Client: The target is an effector protein from Ceratobasidiaceae, with this sequence: MVTSPFALITTALAATTLVTANHNVSFKNNCGQKISPLIKNTANGVTYRGGALSTGGSSSSSVPENWPSGIILGLRSGDAAPDCPGCTRLECDFSTAGYKNCNLSRVSGYSIPMGFSWTSGSCKGAACKSPTCPPSDAWVPGVDDGSSLRFCNVANVGLQVTFCP

The starting minibinder is: ESLLDKIFKSYGKDFVVVIEDRSDKKAKKIDIYFLDKKNDLIAKIQIIKDKKGKITVKEYLNKLK

Structure prediction before any mutation:
Amino acid sequence: MVTSPFALITTALAATTLVTANHNVSFKNNCGQKISPLIKNTANGVTYRGGALSTGGSSSSSVPENWPSGIILGLRSGDAAPDCPGCTRLECDFSTAGYKNCNLSRVSGYSIPMGFSWTSGSCKGAACKSPTCPPSDAWVPGVDDGSSLRFCNVANVGLQVTFCP
Amino acid sequence: ESLLDKIFKSYGKDFVVVIEDRSDKKAKKIDIYFLDKKNDLIAKIQIIKDKKGKITVKEYLNKLK
């Protein structure tokens, strides 16, 4: 019986690399009311329910390397969870190799101003600061041109989400 | 003039193509994004095949140089 030393080393290295699979997501609440962050996707449901952030409060979470159909919300007191009908949304897809994309959306409605940026300065974020923000800032009803999409090709890039930017 | 002709005129070959599967329970969907070197959207093409097999192509031009 011959045991490969490479098999043992590979097993140990594989265990140590599991820690680095996720993308960081930070939250900042600049609203004049408490906001509870929520992360979900349409396939797997809610993956993060943050505690309510007071004005100026911050928190963080993460999303997996492969994160299709992602949704990030900022819940006001009394907003329905997890769907939050009528809420401003951040929508993301991190399933395409080499590229991540996110867009704001007011297709379901508008609740609070929302913005996002990437942890890399080479990638562009966006903000929707009114219920009438233009299609270049957020996905809006009846406009499907993708002008609100923001792509990022930086490996391991994180998101910085601001409520009331 | 076609969407691709406009893109090649404005950017030559200096763009990136990103293809995403956006299929859902109602239809098979593929989104094709044309990005400049700054990752800004040049154009989007969406190809949709519904449950009856009907193919629709939607083209959107966001910007040219």

Consultant: Every structure and binding outcome here is a computer prediction, not a measurement.

Client: How does the binder replacement R22K fare?

Consultant: It is predicted to bind much worse. Arg22, in a loop, forms a salt bridge with target Asp93 and a hydrogen bond with target Asn101. Lysine keeps the charge, but this candidate cannot be placed reliably, so its contacts are unknown.

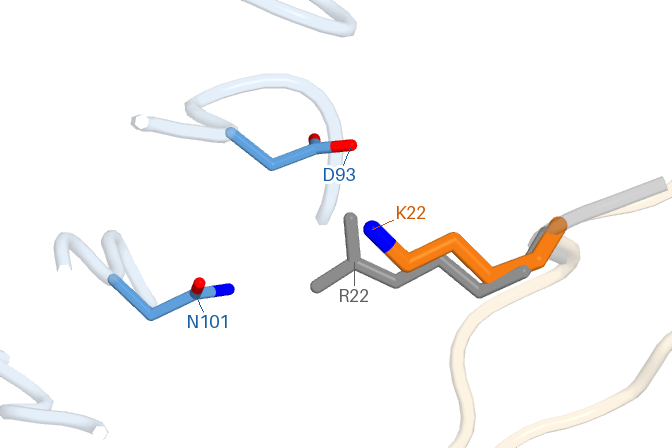
R22K overlaid on the earlier pose, with the old side chain gray, the new one orange and target Asp93 and Asn101 blue. Throughout, dashed lines are the polar contacts of just the one model drawn; the discussion ignores those that don't recur across predictions.

Client: And R22M?

Consultant: Predicted binding is again much worse, with no dependable pose. Methionine cannot reproduce arginine's polar contacts, which may contribute.

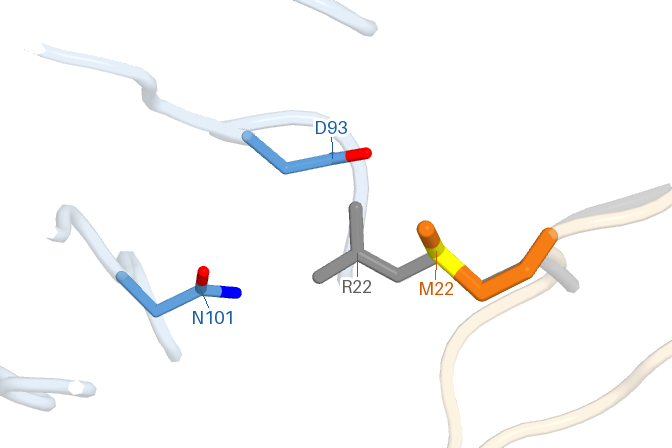
R22M overlaid on the earlier pose, beside target Asp93 and Asn101.

Client: What about E20Q with K38N?

Consultant: This pair is predicted to bind much better and becomes the best design so far. Glu20, on the first strand, puts a negative charge near target Asp93. Neutral glutamine hydrogen-bonds to that aspartate and keeps the bond to target Asn101. Loop residue Asn38 grazes target Lys124, where Lys38 has no lasting contact, and binder Asn62 gains a hydrogen bond to the backbone of target Asp145. Relieved repulsion is a plausible cause, though the replacements come together.

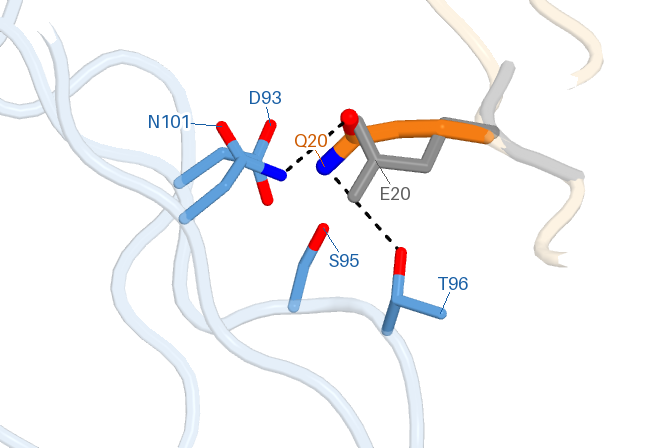
E20Q with target Asp93, Ser95, Thr96 and Asn101.

Client: What does D40N do to that design?

Consultant: It makes predicted binding worse. This loop position's salt bridge with target Lys124 becomes a hydrogen bond, suggesting that the charge matters.

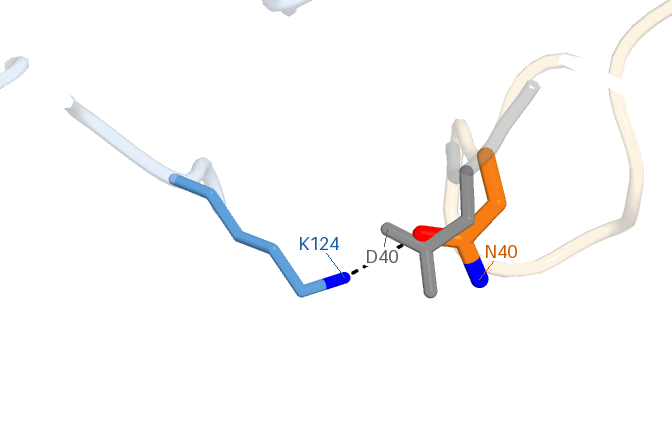
D40N beside target Lys124.

Client: And Y60G?

Consultant: The candidate is predicted to bind worse. Tyr60, on the fourth strand, rests against target Asp144 and Asp145, while glycine hardly reaches the latter. Binder Lys58 and Leu61 gain polar contacts with those aspartates, but Gln20 and Asn62 each lose a hydrogen bond. The gains apparently cannot cover the losses.

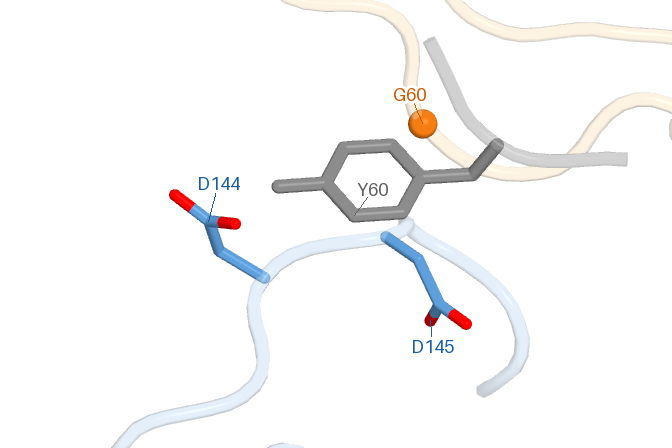
Y60G with target Asp144 and Asp145.

Client: How about N38D with N39F?

Consultant: Together they are predicted to bind much worse. Loop residue Asn39 lies against target Phe151 and hydrogen-bonds to target Asn153. Phenylalanine contacts target Tyr99 and Asn153 without that bond. Binder Asp38 has no stable contact, and Asn62 loses its backbone bond, so the blame is hard to assign.

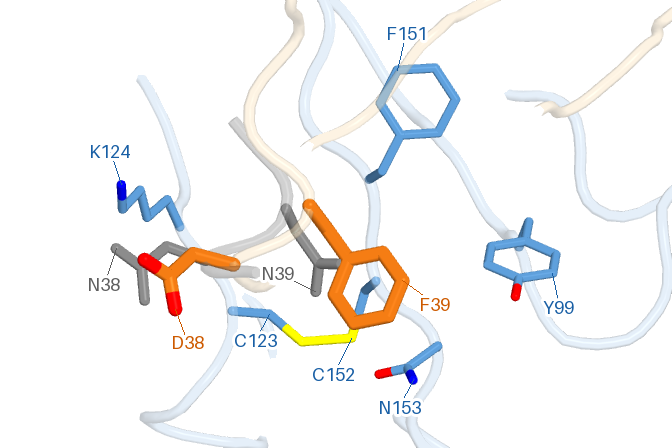
N39F and N38D with target Tyr99, Lys124, Phe151 and Asn153.

Client: What happens with Q20M and N39G?

Consultant: Predicted binding is much worse, and the pose is uncertain. Both binder positions give up amides that hydrogen-bond to the target, and either loss could matter.

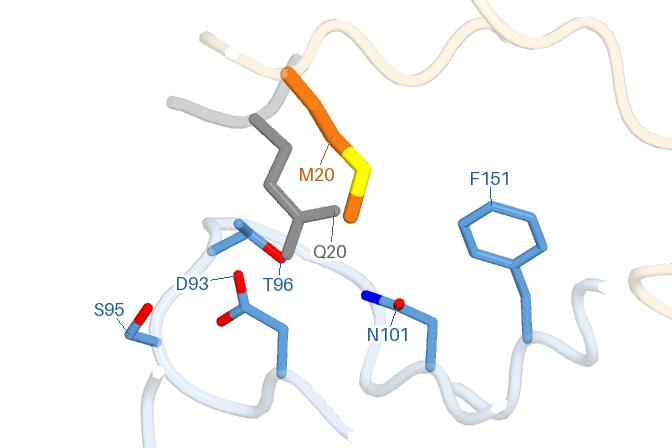
Q20M with target Asp93, Thr96 and Asn101.

Client: And N39Y alone?

Consultant: It too is predicted to bind much worse. Tyrosine touches target Tyr99, Cys123, Phe151 and Asn153, but the hydrogen bond to Asn153 disappears, as does binder Asn62's backbone bond. Broader contact seems a poor substitute for a small, well-placed amide.

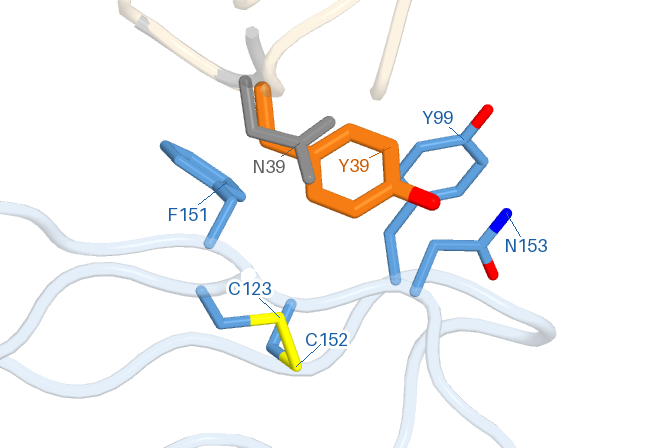
N39Y with target Tyr99, Cys123, Phe151 and Asn153.

Client: What about L41E with K44P?

Consultant: This candidate is predicted to bind much worse and has no trustworthy pose. Loop residue Leu41 sits against target Gly146, and Lys44, on the third strand, hydrogen-bonds to the backbone of target Asp144. Glutamate may be unwelcome near that acidic loop, and proline may distort the strand.

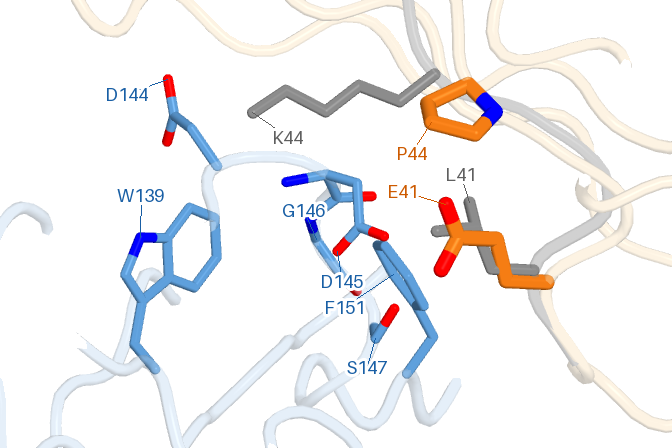
L41E and K44P with target Asp144, Asp145, Gly146 and Phe151.

Client: How does Q20S compare?

Consultant: It is predicted to bind worse. Serine keeps the hydrogen bond to target Asp93 but loses the packing there and the bond to target Asn101, probably because it is shorter. New contacts from binder Arg22 to target Asn103 and binder Leu41 to target Phe151 apparently do not compensate.

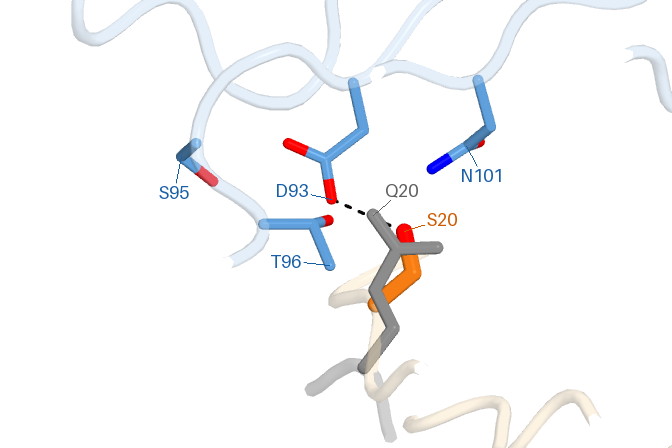
Q20S with target Asp93, Thr96 and Asn101.

Client: And Q20E with K44M?

Consultant: Binding is predicted to be much worse, with no reliable placement. Glutamate presumably restores the repulsion with target Asp93, while methionine lacks lysine's amino group for bonding to the target backbone. Their effects cannot be separated.

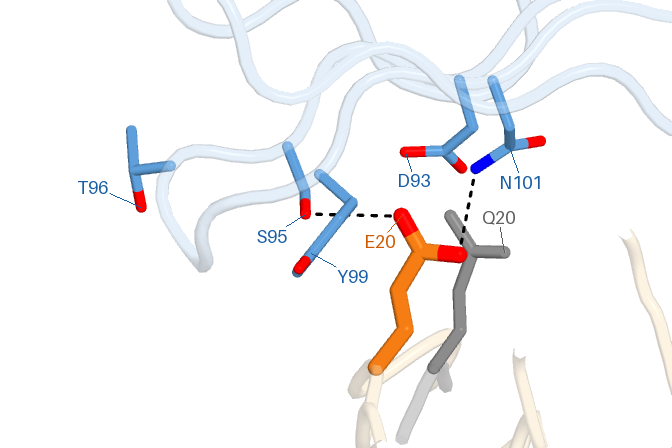
Q20E with target Asp93, Thr96 and Asn101.

Client: What does N62L do?

Consultant: It is predicted to bind better and is carried forward. This loop position trades its hydrogen bond to the backbone of target Asp145 for packing against target Asp145 and Ser147. An exposed hydrogen bond competes with water, so leucine's close fit may be worth more.

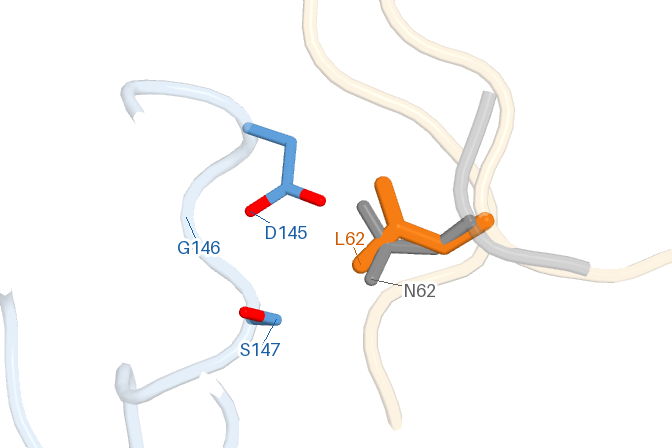
N62L with target Asp145, Gly146 and Ser147.

Client: And R22K on this background?

Consultant: Here it is predicted to bind better, giving the best design so far. Arg22 now only brushes target Asn101 and Leu149, whereas lysine forms a salt bridge with target Asp93, although binder Gln20 loses its hydrogen bond there. In the starting design, arginine already makes that bridge and has Glu20 nearby, which may explain why the same replacement goes opposite ways.

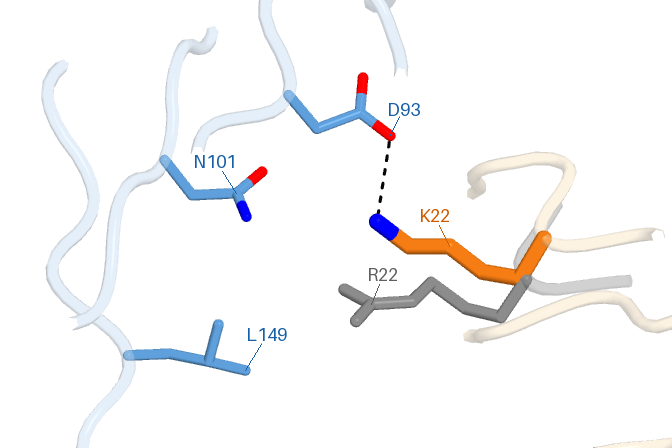
R22K with target Asp93, Asn101 and Leu149.

Client: What about I19V?

Consultant: Predicted binding is about the same, so Ile19 stays. This first-strand position has a backbone hydrogen bond to target Thr96, which valine preserves.

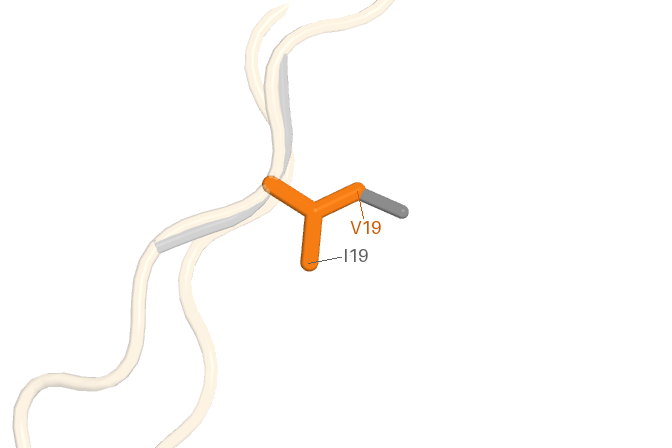
I19V with the old binder overlaid on the new pose and no target residue close enough to draw.

Client: And I19M?

Consultant: Again the prediction is essentially unchanged, and the replacement is not kept. The same backbone bond persists, suggesting that this side chain matters little to the interface.

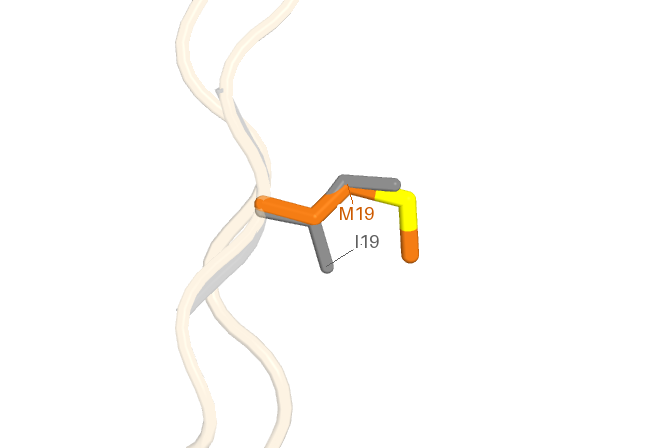
I19M, with no target residue near enough to show.

Client: How do N39D and K44F fare together?

Consultant: They are predicted to bind much worse. Binder Asp39 hydrogen-bonds to target Tyr99, abandoning target Phe151 and Asn153. Binder Phe44 lies against target Asp145 and Gly146 without lysine's backbone bond, and binder Leu62 loses its contact with Asp145. Either replacement could be responsible.

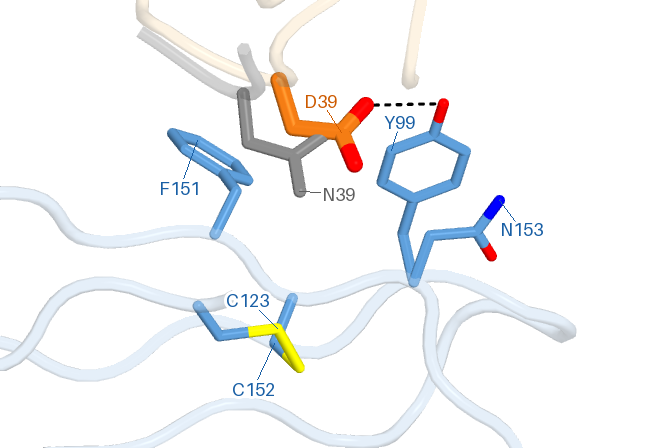
N39D with target Tyr99, Phe151 and Asn153.

Client: What about N38D alone?

Consultant: It is predicted to bind about as well, and Asn38 stays. Both residues only skim target Lys124. That points to N39F as the likelier problem in the earlier pair, though the background differs.

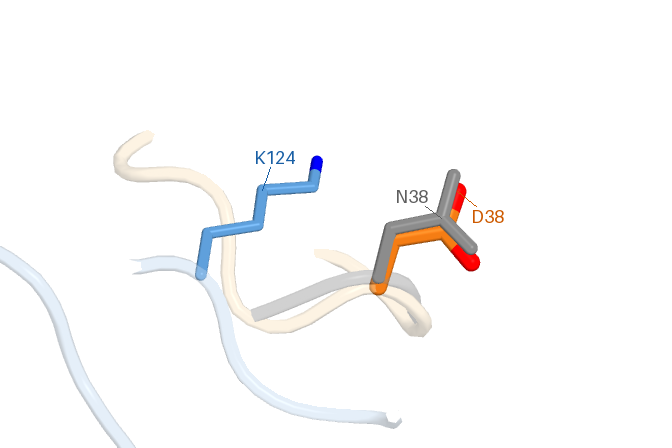
N38D beside target Lys124.

Client: And N38M?

Consultant: Predicted binding holds level, so it is not adopted. The glancing contact with target Lys124 becomes a backbone hydrogen bond, with no evident benefit.

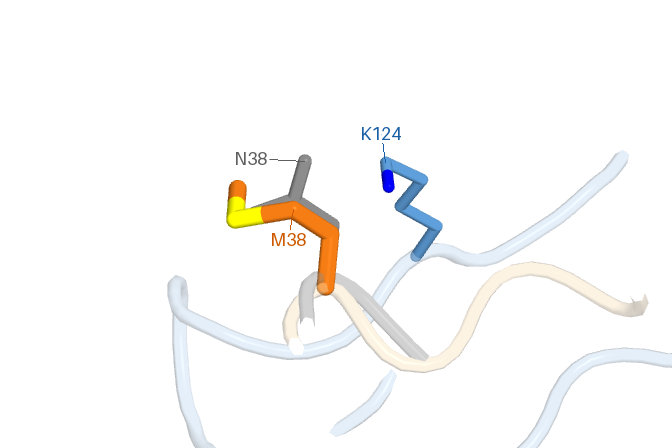
N38M beside target Lys124.

Client: What does Y60R do?

Consultant: The candidate is predicted to bind worse. Arginine forms a salt bridge with target Asp144 and still touches target Asp145, but tyrosine's ring lying against both may suit this surface better than a flexible, charged chain.

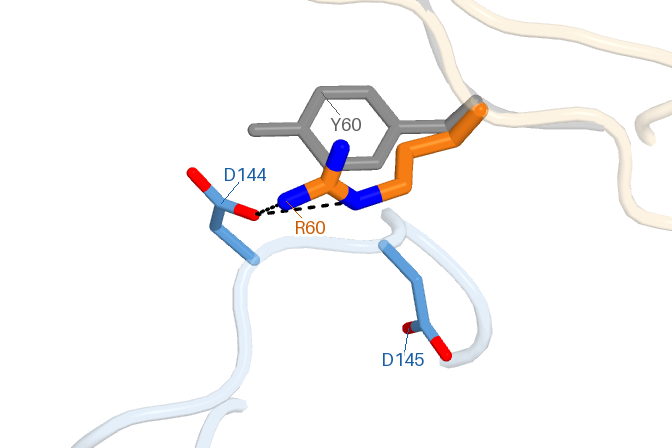
Y60R with target Asp144 and Asp145.

Client: Which design is best overall?

Consultant: The one carrying E20Q, R22K, K38N and N62L, which is predicted to bind much better than the start: ESLLDKIFKSYGKDFVVVIQDKSDKKAKKIDIYFLDKNNDLIAKIQIIKDKKGKITVKEYLLKLK

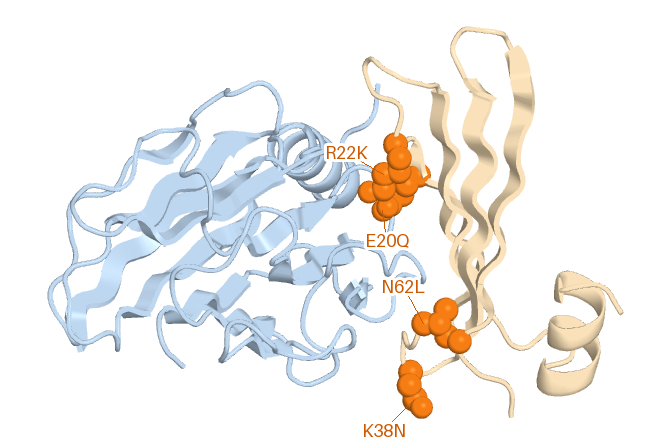
The final complex, with the target pale blue, the binder pale orange and side chains that differ from the start as orange spheres.

Client: What does this target want from a binder?

Consultant: Near target Asp93 and Asn101, the predictions favor a neutral amide with glutamine's reach at binder position 20 and a positive charge at 22. Lysine is favored there only once the other retained replacements are present.

Binder Val16, Val18, Tyr33, Leu35 and Leu41 cover the hydrophobic patch of target Tyr99, Leu149 and Phe151, though none is tested alone. Beside it, the predictions favor a small amide, Asn39, bonding to target Asn153, and an acid, Asp40, pairing with target Lys124.

Along the target loop from Asp144 to Ser147, they favor packing by binder Tyr60 and Leu62. Binder Lys44 seems worth keeping for its bond to that loop's backbone, although it only changes in pairs. Binder positions 19 and 38 appear tolerant.

The predictions argue against an acid or a short side chain at 20, methionine at 22, aromatic bulk at 39, neutralizing 40 and removing the ring at 60.